# Mutational analysis of a nanobody against a periplasmic heavy metal sensor

The target is a periplasmic heavy metal sensor from Flavobacteriaceae.

Target sequence: MLTKALNIGLMAMNHQIFKYFIFQNSNTMKKLILLLTLFIGFAAQAQDPFLQKDADDYEIRADALTETYNAELALTSKQELLFKKKIEEFLPRYDKIRQNLEGREKLNSLLSLGEEESAEMRDILTQPQFDLYVRLKEKIQPLGRVDTKQKK

Starting nanobody, numbered sequentially rather than by an antibody scheme: DVQLVESGGGLVNPGGSLRLSCAASGRTISFQIVGWFRQAPGKEREFVVAITAKRTIKDAVSLEGRFTISRDNAKNTVYLQINSLRPEDTAVYYCASAPIENLYRVGAPDGWDYWGQGTLVTVSS

Predicted starting complex, target first:
Amino acid sequence: MLTKALNIGLMAMNHQIFKYFIFQNSNTMKKLILLLTLFIGFAAQAQDPFLQKDADDYEIRADALTETYNAELALTSKQELLFKKKIEEFLPRYDKIRQNLEGREKLNSLLSLGEEESAEMRDILTQPQFDLYVRLKEKIQPLGRVDTKQKK
Amino acid sequence: DVQLVESGGGLVNPGGSLRLSCAASGRTISFQIVGWFRQAPGKEREFVVAITAKRTIKDAVSLEGRFTISRDNAKNTVYLQINSLRPEDTAVYYCASAPIENLYRVGAPDGWDYWGQGTLVTVSS
Repeated sequence: MLTKALNIGLMAMNHQIFKYFIFQNSNTMKKLILLLTLFIGFAAQAQDPFLQKDADDYEIRADALTETYNAELALTSKQELLFKKKIEEFLPRYDKIRQNLEGREKLNSLLSLGEEESAEMRDILTQPQFDLYVRLKEKIQPLGRVDTKQKK
Repeated sequence: DVQLVESGGGLVNPGGSLRLSCAASGRTISFQIVGWFRQAPGKEREFVVAITAKRTIKDAVSLEGRFTISRDNAKNTVYLQINSLRPEDTAVYYCASAPIENLYRVGAPDGWDYWGQGTLVTVSS
């Protein structure tokens, strides 16, 4: 049963790989990509793509989130360091879900990851801090603005 | 949801100073990144500076220390102080906001959710 589904998936993936490979090697596609690149550059793209590529700086993102939470939580210096490191550990996992999943599966995976993150924060925060952290999380780390709230 | 309104633009002489304001309504911006962009005639909108809760984020190459961003959460307002104005600073200045998790995209206009209508700064020659 599983073998038939895998064979169908492998056949489809091979076909897409061949189409993708041929498409990528076309001289016409190379000329189109070059023209699009020139248009983007000529349209004065204000943003450096390397700046976005360098935004794998999870430490800077974790600092910003921790500062935002700390304005409300009044963390000790030790808690702030541990909280920041915990945020920094989870950010790549959030990014991976957002990059690889869509729709309800993305939402459910983000919710599950968020619960795991919160469970680990219990070891860092006092109970009053943790209760506030949970309430703040929806405002400070919303799951997504393009994902409309699911009706229940 | 959030509405942003810029003010404080106008005509100034070279070497002068100007303070722009970005007033937010509808929702507090204390949990958001707020940034300033500018667009000169015939050019694309470009990032100037942004602020989180306590940290300033700027493009070090394009900012010679003449731009200072600050935040007043009690007034739900962000300011841009521009000193030593030059004719090349002439542009429409836009305020924008986004959630903190969008920080890695701060330099790109499509990383921002809400935009003001802009305020014109003209530096005479």

All structures and outcomes are computed predictions, untested by experiment.

## 1. Ala108 to Thr

Binder Ala108 lies in CDR3, the third binding loop, and its contacts are unknown because the starting design, the initial parent, cannot be placed reliably on the target. In short, Thr likely leaves binding unchanged. It finds no lasting partner, and the parent is kept.

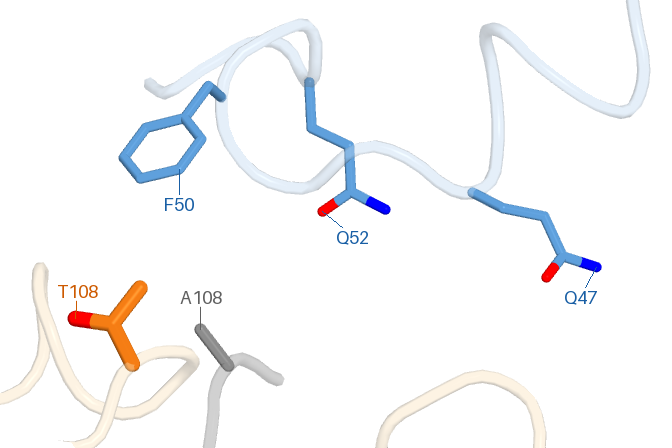
Ala108 to Thr, with the old side chain gray, the new one orange, and target Gln47, Phe50 and Gln52 blue. Here and below, any dashes link polar atoms that lie close in one sampled model; the text goes by what most predictions agree on, which may be fewer bonds.

## 2. Gly107 to Pro

Neighboring binder Gly107 also has undefined contacts. With Pro, engagement with the target likely remains steady. Proline restricts the backbone but makes no persistent contact here, and it is not retained.

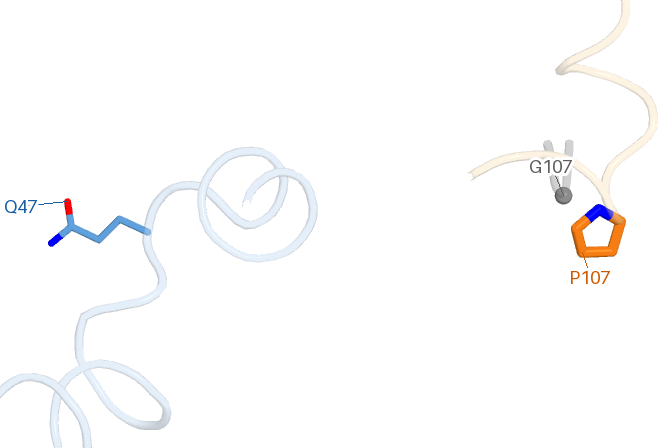
Gly107 to Pro, with target Gln47.

## 3. Glu101 to Leu and Asp110 to Ser

These mutations remove two negative charges from CDR3, neither with a known partner. The predicted verdict is an impaired binder, so the parent stands. The variant's placement is also uncertain, and contacts cannot explain the decline.

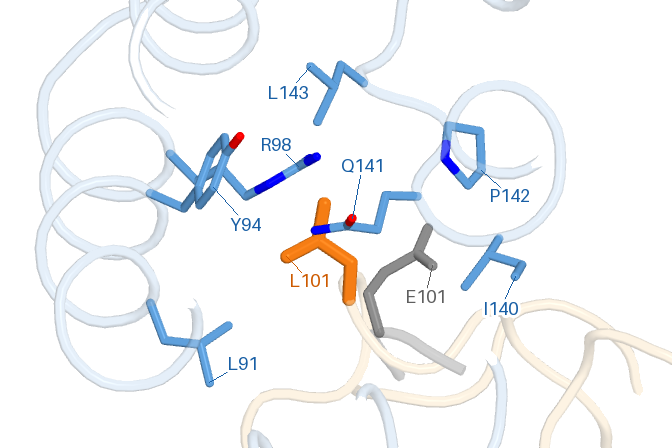
Glu101 to Leu, with target residues including Tyr94, Arg98 and Gln141.

## 4. Tyr104 to Asn

Binder Tyr104 is a bulky CDR3 aromatic with unresolved contacts. The model suggests that Asn greatly enhances recognition of the target, and the variant becomes the parent. The binder now adopts a defined position, with its Asn104 against target Arg61. A small polar amide may fit beside this charged residue where the ring could not.

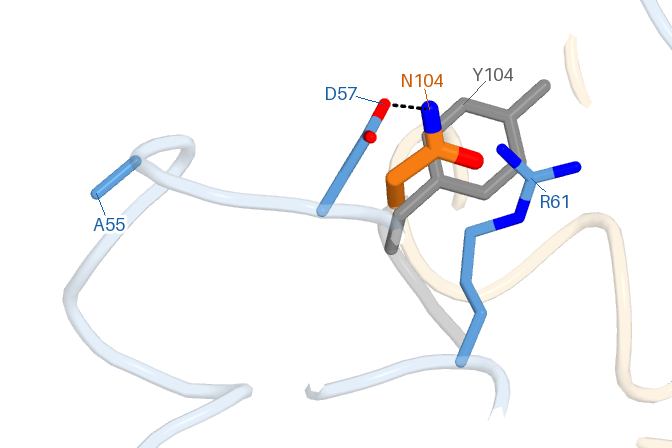
Tyr104 to Asn, with target Ala55, Asp57 and Arg61.

## 5. Arg27 to Lys and Lys54 to Arg

Arg27 in CDR1 grazes target Pro142, while Lys54 in CDR2 rests on target Ala71. Put briefly, the pair likely makes no difference to binding, and neither is kept.

Binder Lys27 has no stable partner, while Arg54 reaches target Glu67 and Ala71. The binder shifts, moving its Leu103 from target Phe50 to Ile60. Both mutations preserve charge, which may explain the tolerance.

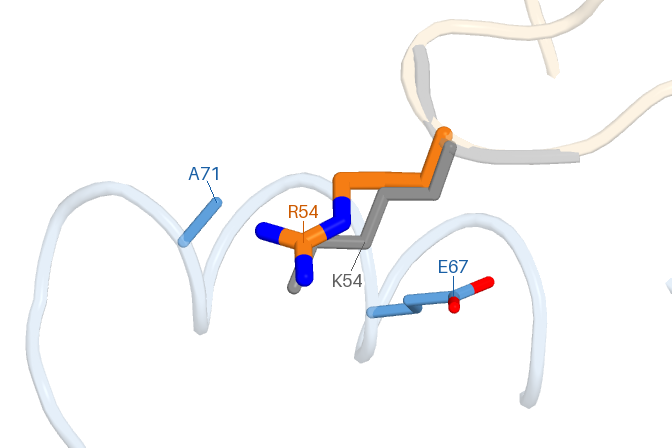
Lys54 to Arg, with target Glu67 and Ala71 and the parent superposed on the new pose.

## 6. Ala53 to Tyr and Ile57 to Val

In CDR2, Ala53 brushes target Thr68 and Ile57 lies against target Leu51. The variant's engagement likely holds level, leaving the parent in place.

Binder Tyr53 covers target Thr68 and Ala71, but the shorter Val57 loses steady contact. Binder Leu103 again trades target Phe50 for Ile60 as the pose shifts. The gains and losses may cancel.

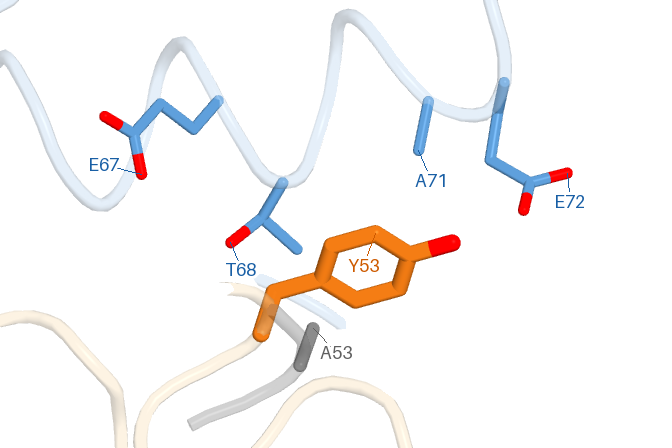
Ala53 to Tyr, with target Glu67, Thr68, Ala71 and Glu72.

## 7. Ile100 to Phe

Ile100 in CDR3 sits against Ala64 and Leu65 on a target helix. The computed verdict on Phe is a severely impaired binder, and Ile stays. The variant no longer docks reliably, suggesting that this nonpolar patch cannot accommodate a large, rigid ring.

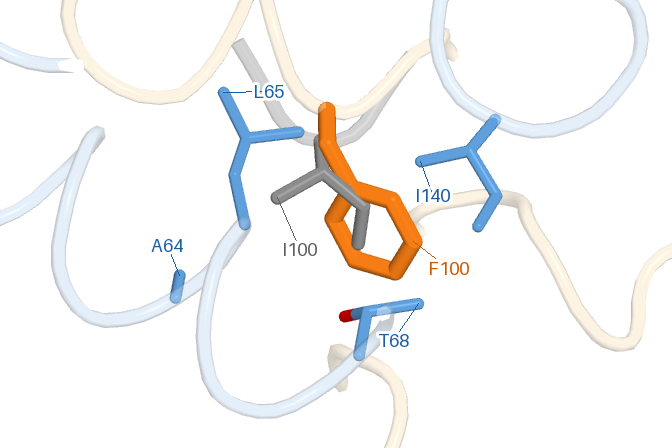
Ile100 to Phe, with target Ala64, Leu65, Thr68 and Ile140.

## 8. Glu101 to Thr and Leu103 to Met

In CDR3, Glu101 forms a backbone hydrogen bond to target Arg61 and a salt bridge with target Arg98, while Leu103 contacts target Phe50. The model suggests that the pair improves recognition, and both enter the parent.

Binder Thr101 meets target Gln141, and Met103 spreads across target Phe50, Ala55, Ile60, Arg61 and Ala64. The pose shifts: binder Phe47 and Ile57 reach target Gln52, and binder Thr56 gains a backbone-to-backbone hydrogen bond with target Phe50. Binder Gln32 loses its hydrogen bond to the backbone of target Lys139. Flexible methionine may fill this surface better than leucine, but neither mutation is tested alone.

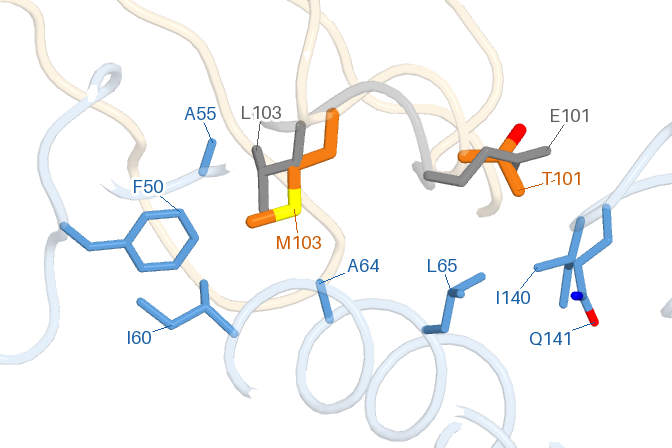
Leu103 to Met and Glu101 to Thr, with target residues including Phe50, Ala55, Ile60, Ala64 and Gln141.

## 9. Arg55 to Pro

Arg55 in CDR2 lies along target Asp48 and Phe50 and forms a salt bridge with target Glu67. In short, binding is likely far worse with Pro, which is discarded. No reliable placement remains, plausibly because proline removes both charge and reach while constraining the loop.

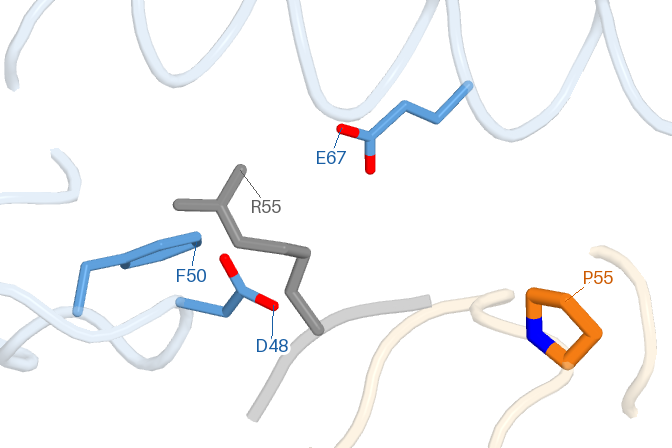
Arg55 to Pro, with target Asp48, Phe50 and Glu67 and the variant superposed on the parent's pose.

## 10. Asp113 to Glu

Asp113 in CDR3 has no regular target partner. Engagement likely stays the same with Glu, so the parent is retained. The longer acid only skims target Arg145 and Lys149, perhaps too lightly for the opposite charges to help.

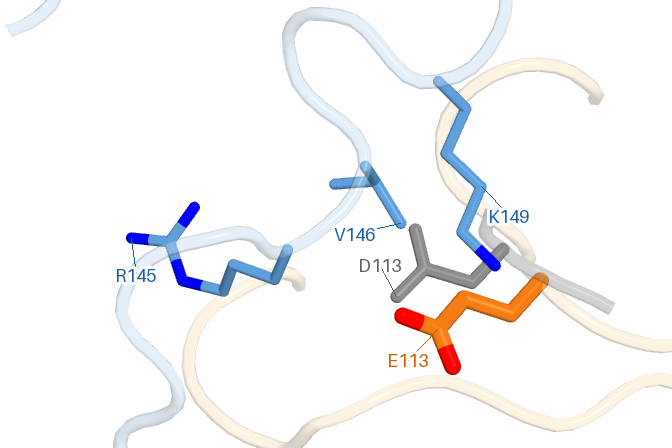
Asp113 to Glu, with target Arg145, Val146 and Lys149.

## 11. Ile100 to Thr

Binder Ile100 now contacts target Ile140 as well as Ala64 and Leu65. The predicted verdict on Thr is a much poorer binder, and it is dropped. Thr still meets target Ala64 and Leu65, but in a different pose and without Ile140. Taken with trial 7, this suggests that the site selects for both size and nonpolar character.

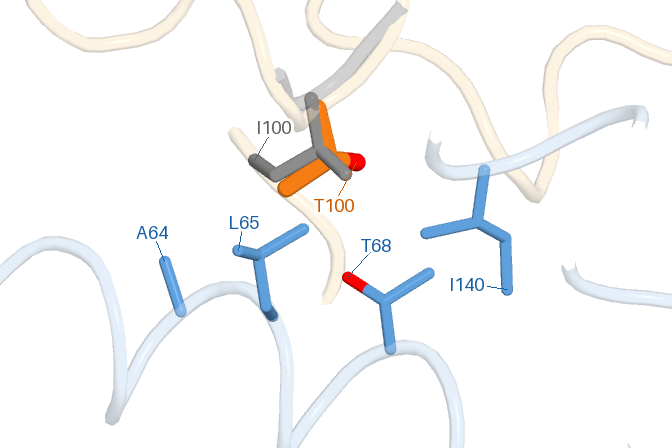
Ile100 to Thr, with target Ala64, Leu65, Thr68 and Ile140 and the parent superposed on the new pose.

## 12. Ala53 to Gly and Pro99 to Ser

Ala53 in CDR2 rests on target Thr68, and Pro99 in CDR3 on target Pro142. The model suggests that the pair hinders recognition, so neither is adopted.

Binder Ser99 keeps the Pro142 contact and hydrogen-bonds to the backbone of target Ile140, but binder Gly53 disengages. Binder Phe31, Lys54 and Ile57 also lose their packing against target Thr68, Glu67 and Phe50, respectively. Both mutations add flexibility, which may cost more than the new bond returns.

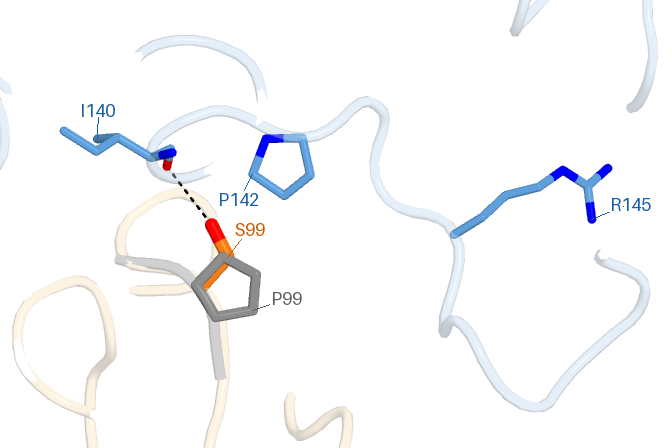
Pro99 to Ser, with target Ile140, Pro142 and Arg145.

## 13. Pro99 to Lys and Gly107 to Met

Binder Pro99 sits against target Pro142, while binder Gly107 lightly touches target Gln52. In brief, binding is likely much worse, and the parent stands. The variant cannot be positioned with confidence. Either long side chain could crowd the interface or reshape CDR3.

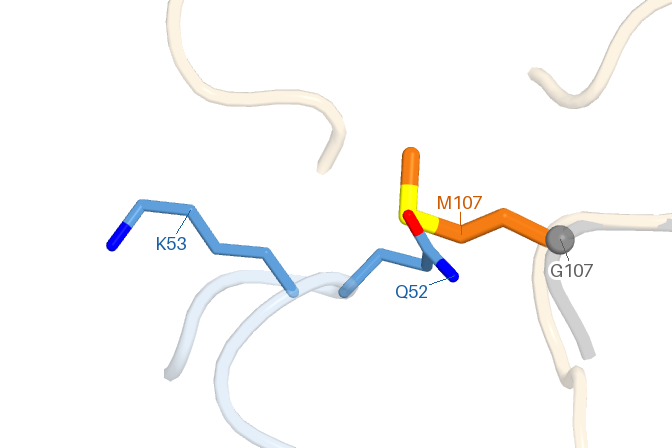
Gly107 to Met, with target Gln52 and Lys53 and the variant superposed on the parent's pose.

## 14. Asp59 to Ser and Val106 to Ile

Asp59 in CDR2 makes no sustained contact, and Val106 in CDR3 just reaches target Gln52. The variant's engagement likely intensifies, and it becomes the parent.

Binder Ile106 settles against target Gln52 and Ala55, and Ser59 brushes the same glutamine. Binder Phe31 loses target Thr68, and binder Met103 loses target Arg61. Fuller packing or the removal of an unpaired charge may be responsible, though the trial cannot separate them.

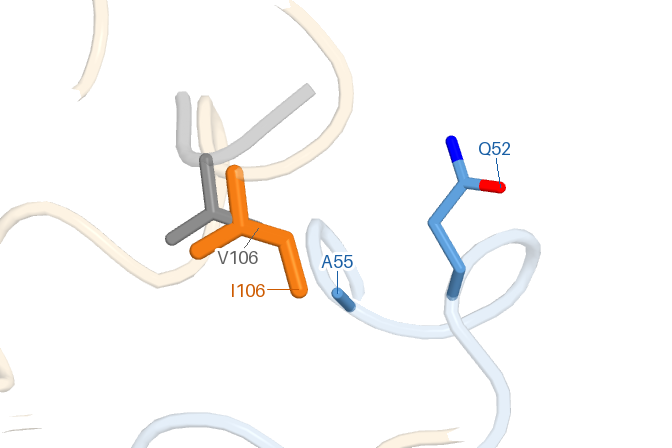
Val106 to Ile, with target Gln52 and Ala55.

## 15. Tyr114 to Trp

Tyr114, at the end of CDR3, has no consistent target contact. The modelled verdict on Trp is an impaired binder, so Tyr is kept.

Trp finds no steady partner either, yet the pose shifts. Binder Ile100 gains target Thr68, and binder Thr101 hydrogen-bonds to target Arg61. Meanwhile, binder Phe47 and Ala53 leave target Gln52 and Thr68, respectively, and binder Arg55 loses its hydrogen bond to the backbone of target Asp48. The effect appears indirect, perhaps acting through loop shape.

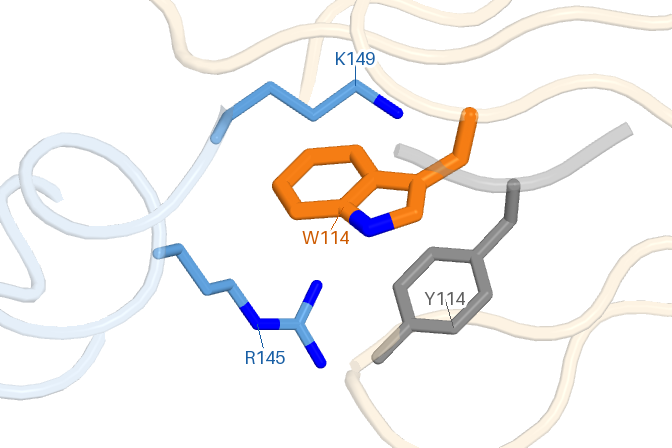
Tyr114 to Trp, with target Arg145 and Lys149.

## The final design and what the predictions favor

The best design, from trial 14, carries Asp59 to Ser, Glu101 to Thr, Leu103 to Met, Tyr104 to Asn and Val106 to Ile. It has a confidently modelled interface and is predicted to bind far better than the start.

Final sequence: DVQLVESGGGLVNPGGSLRLSCAASGRTISFQIVGWFRQAPGKEREFVVAITAKRTIKSAVSLEGRFTISRDNAKNTVYLQINSLRPEDTAVYYCASAPITNMNRIGAPDGWDYWGQGTLVTVSS

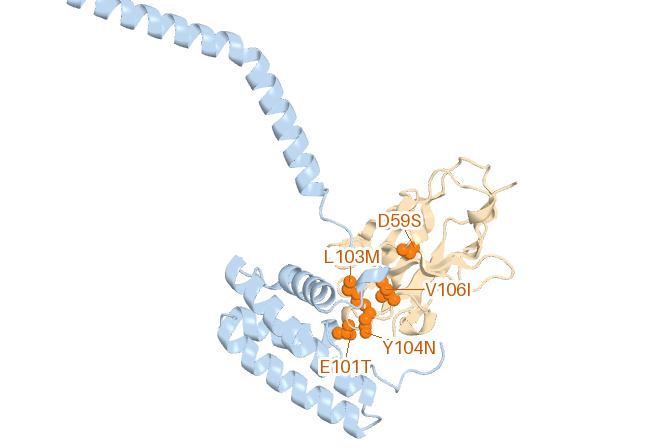
The final complex, with the target pale blue, the binder pale orange and the mutated side chains as orange spheres.

In CDR3, the predictions favor well-fitted nonpolar side chains: Ile100 against target Ala64, Leu65 and Ile140, Met103 against target Phe50, Ala55 and Ala64, Ile106 against target Gln52 and Ala55, and Pro99 against target Pro142. Small polar residues complete this surface, with Asn104 beside target Asp56 and Arg61 and Thr101 beside target Gln141. Of these positions, only 100 and 104 are tested singly.

In CDR2, they favor a long, positive Arg55 bridging target Glu67 and the Asp48 backbone. Binder Thr56 and Lys58 add backbone hydrogen bonds along the target's Phe50 to Gln52 segment. Aromatic residues give further support, with binder Phe31 on target Glu72, Leu136, Lys139 and Ile140, and framework Phe47 on target Gln52.

The predictions disfavor Phe or Thr at binder position 100, Pro at 55, Tyr at 104 and Trp at 114, along with both combinations that replace Pro99. Charge-preserving swaps at binder positions 27, 54 and 113 offer no predicted gain.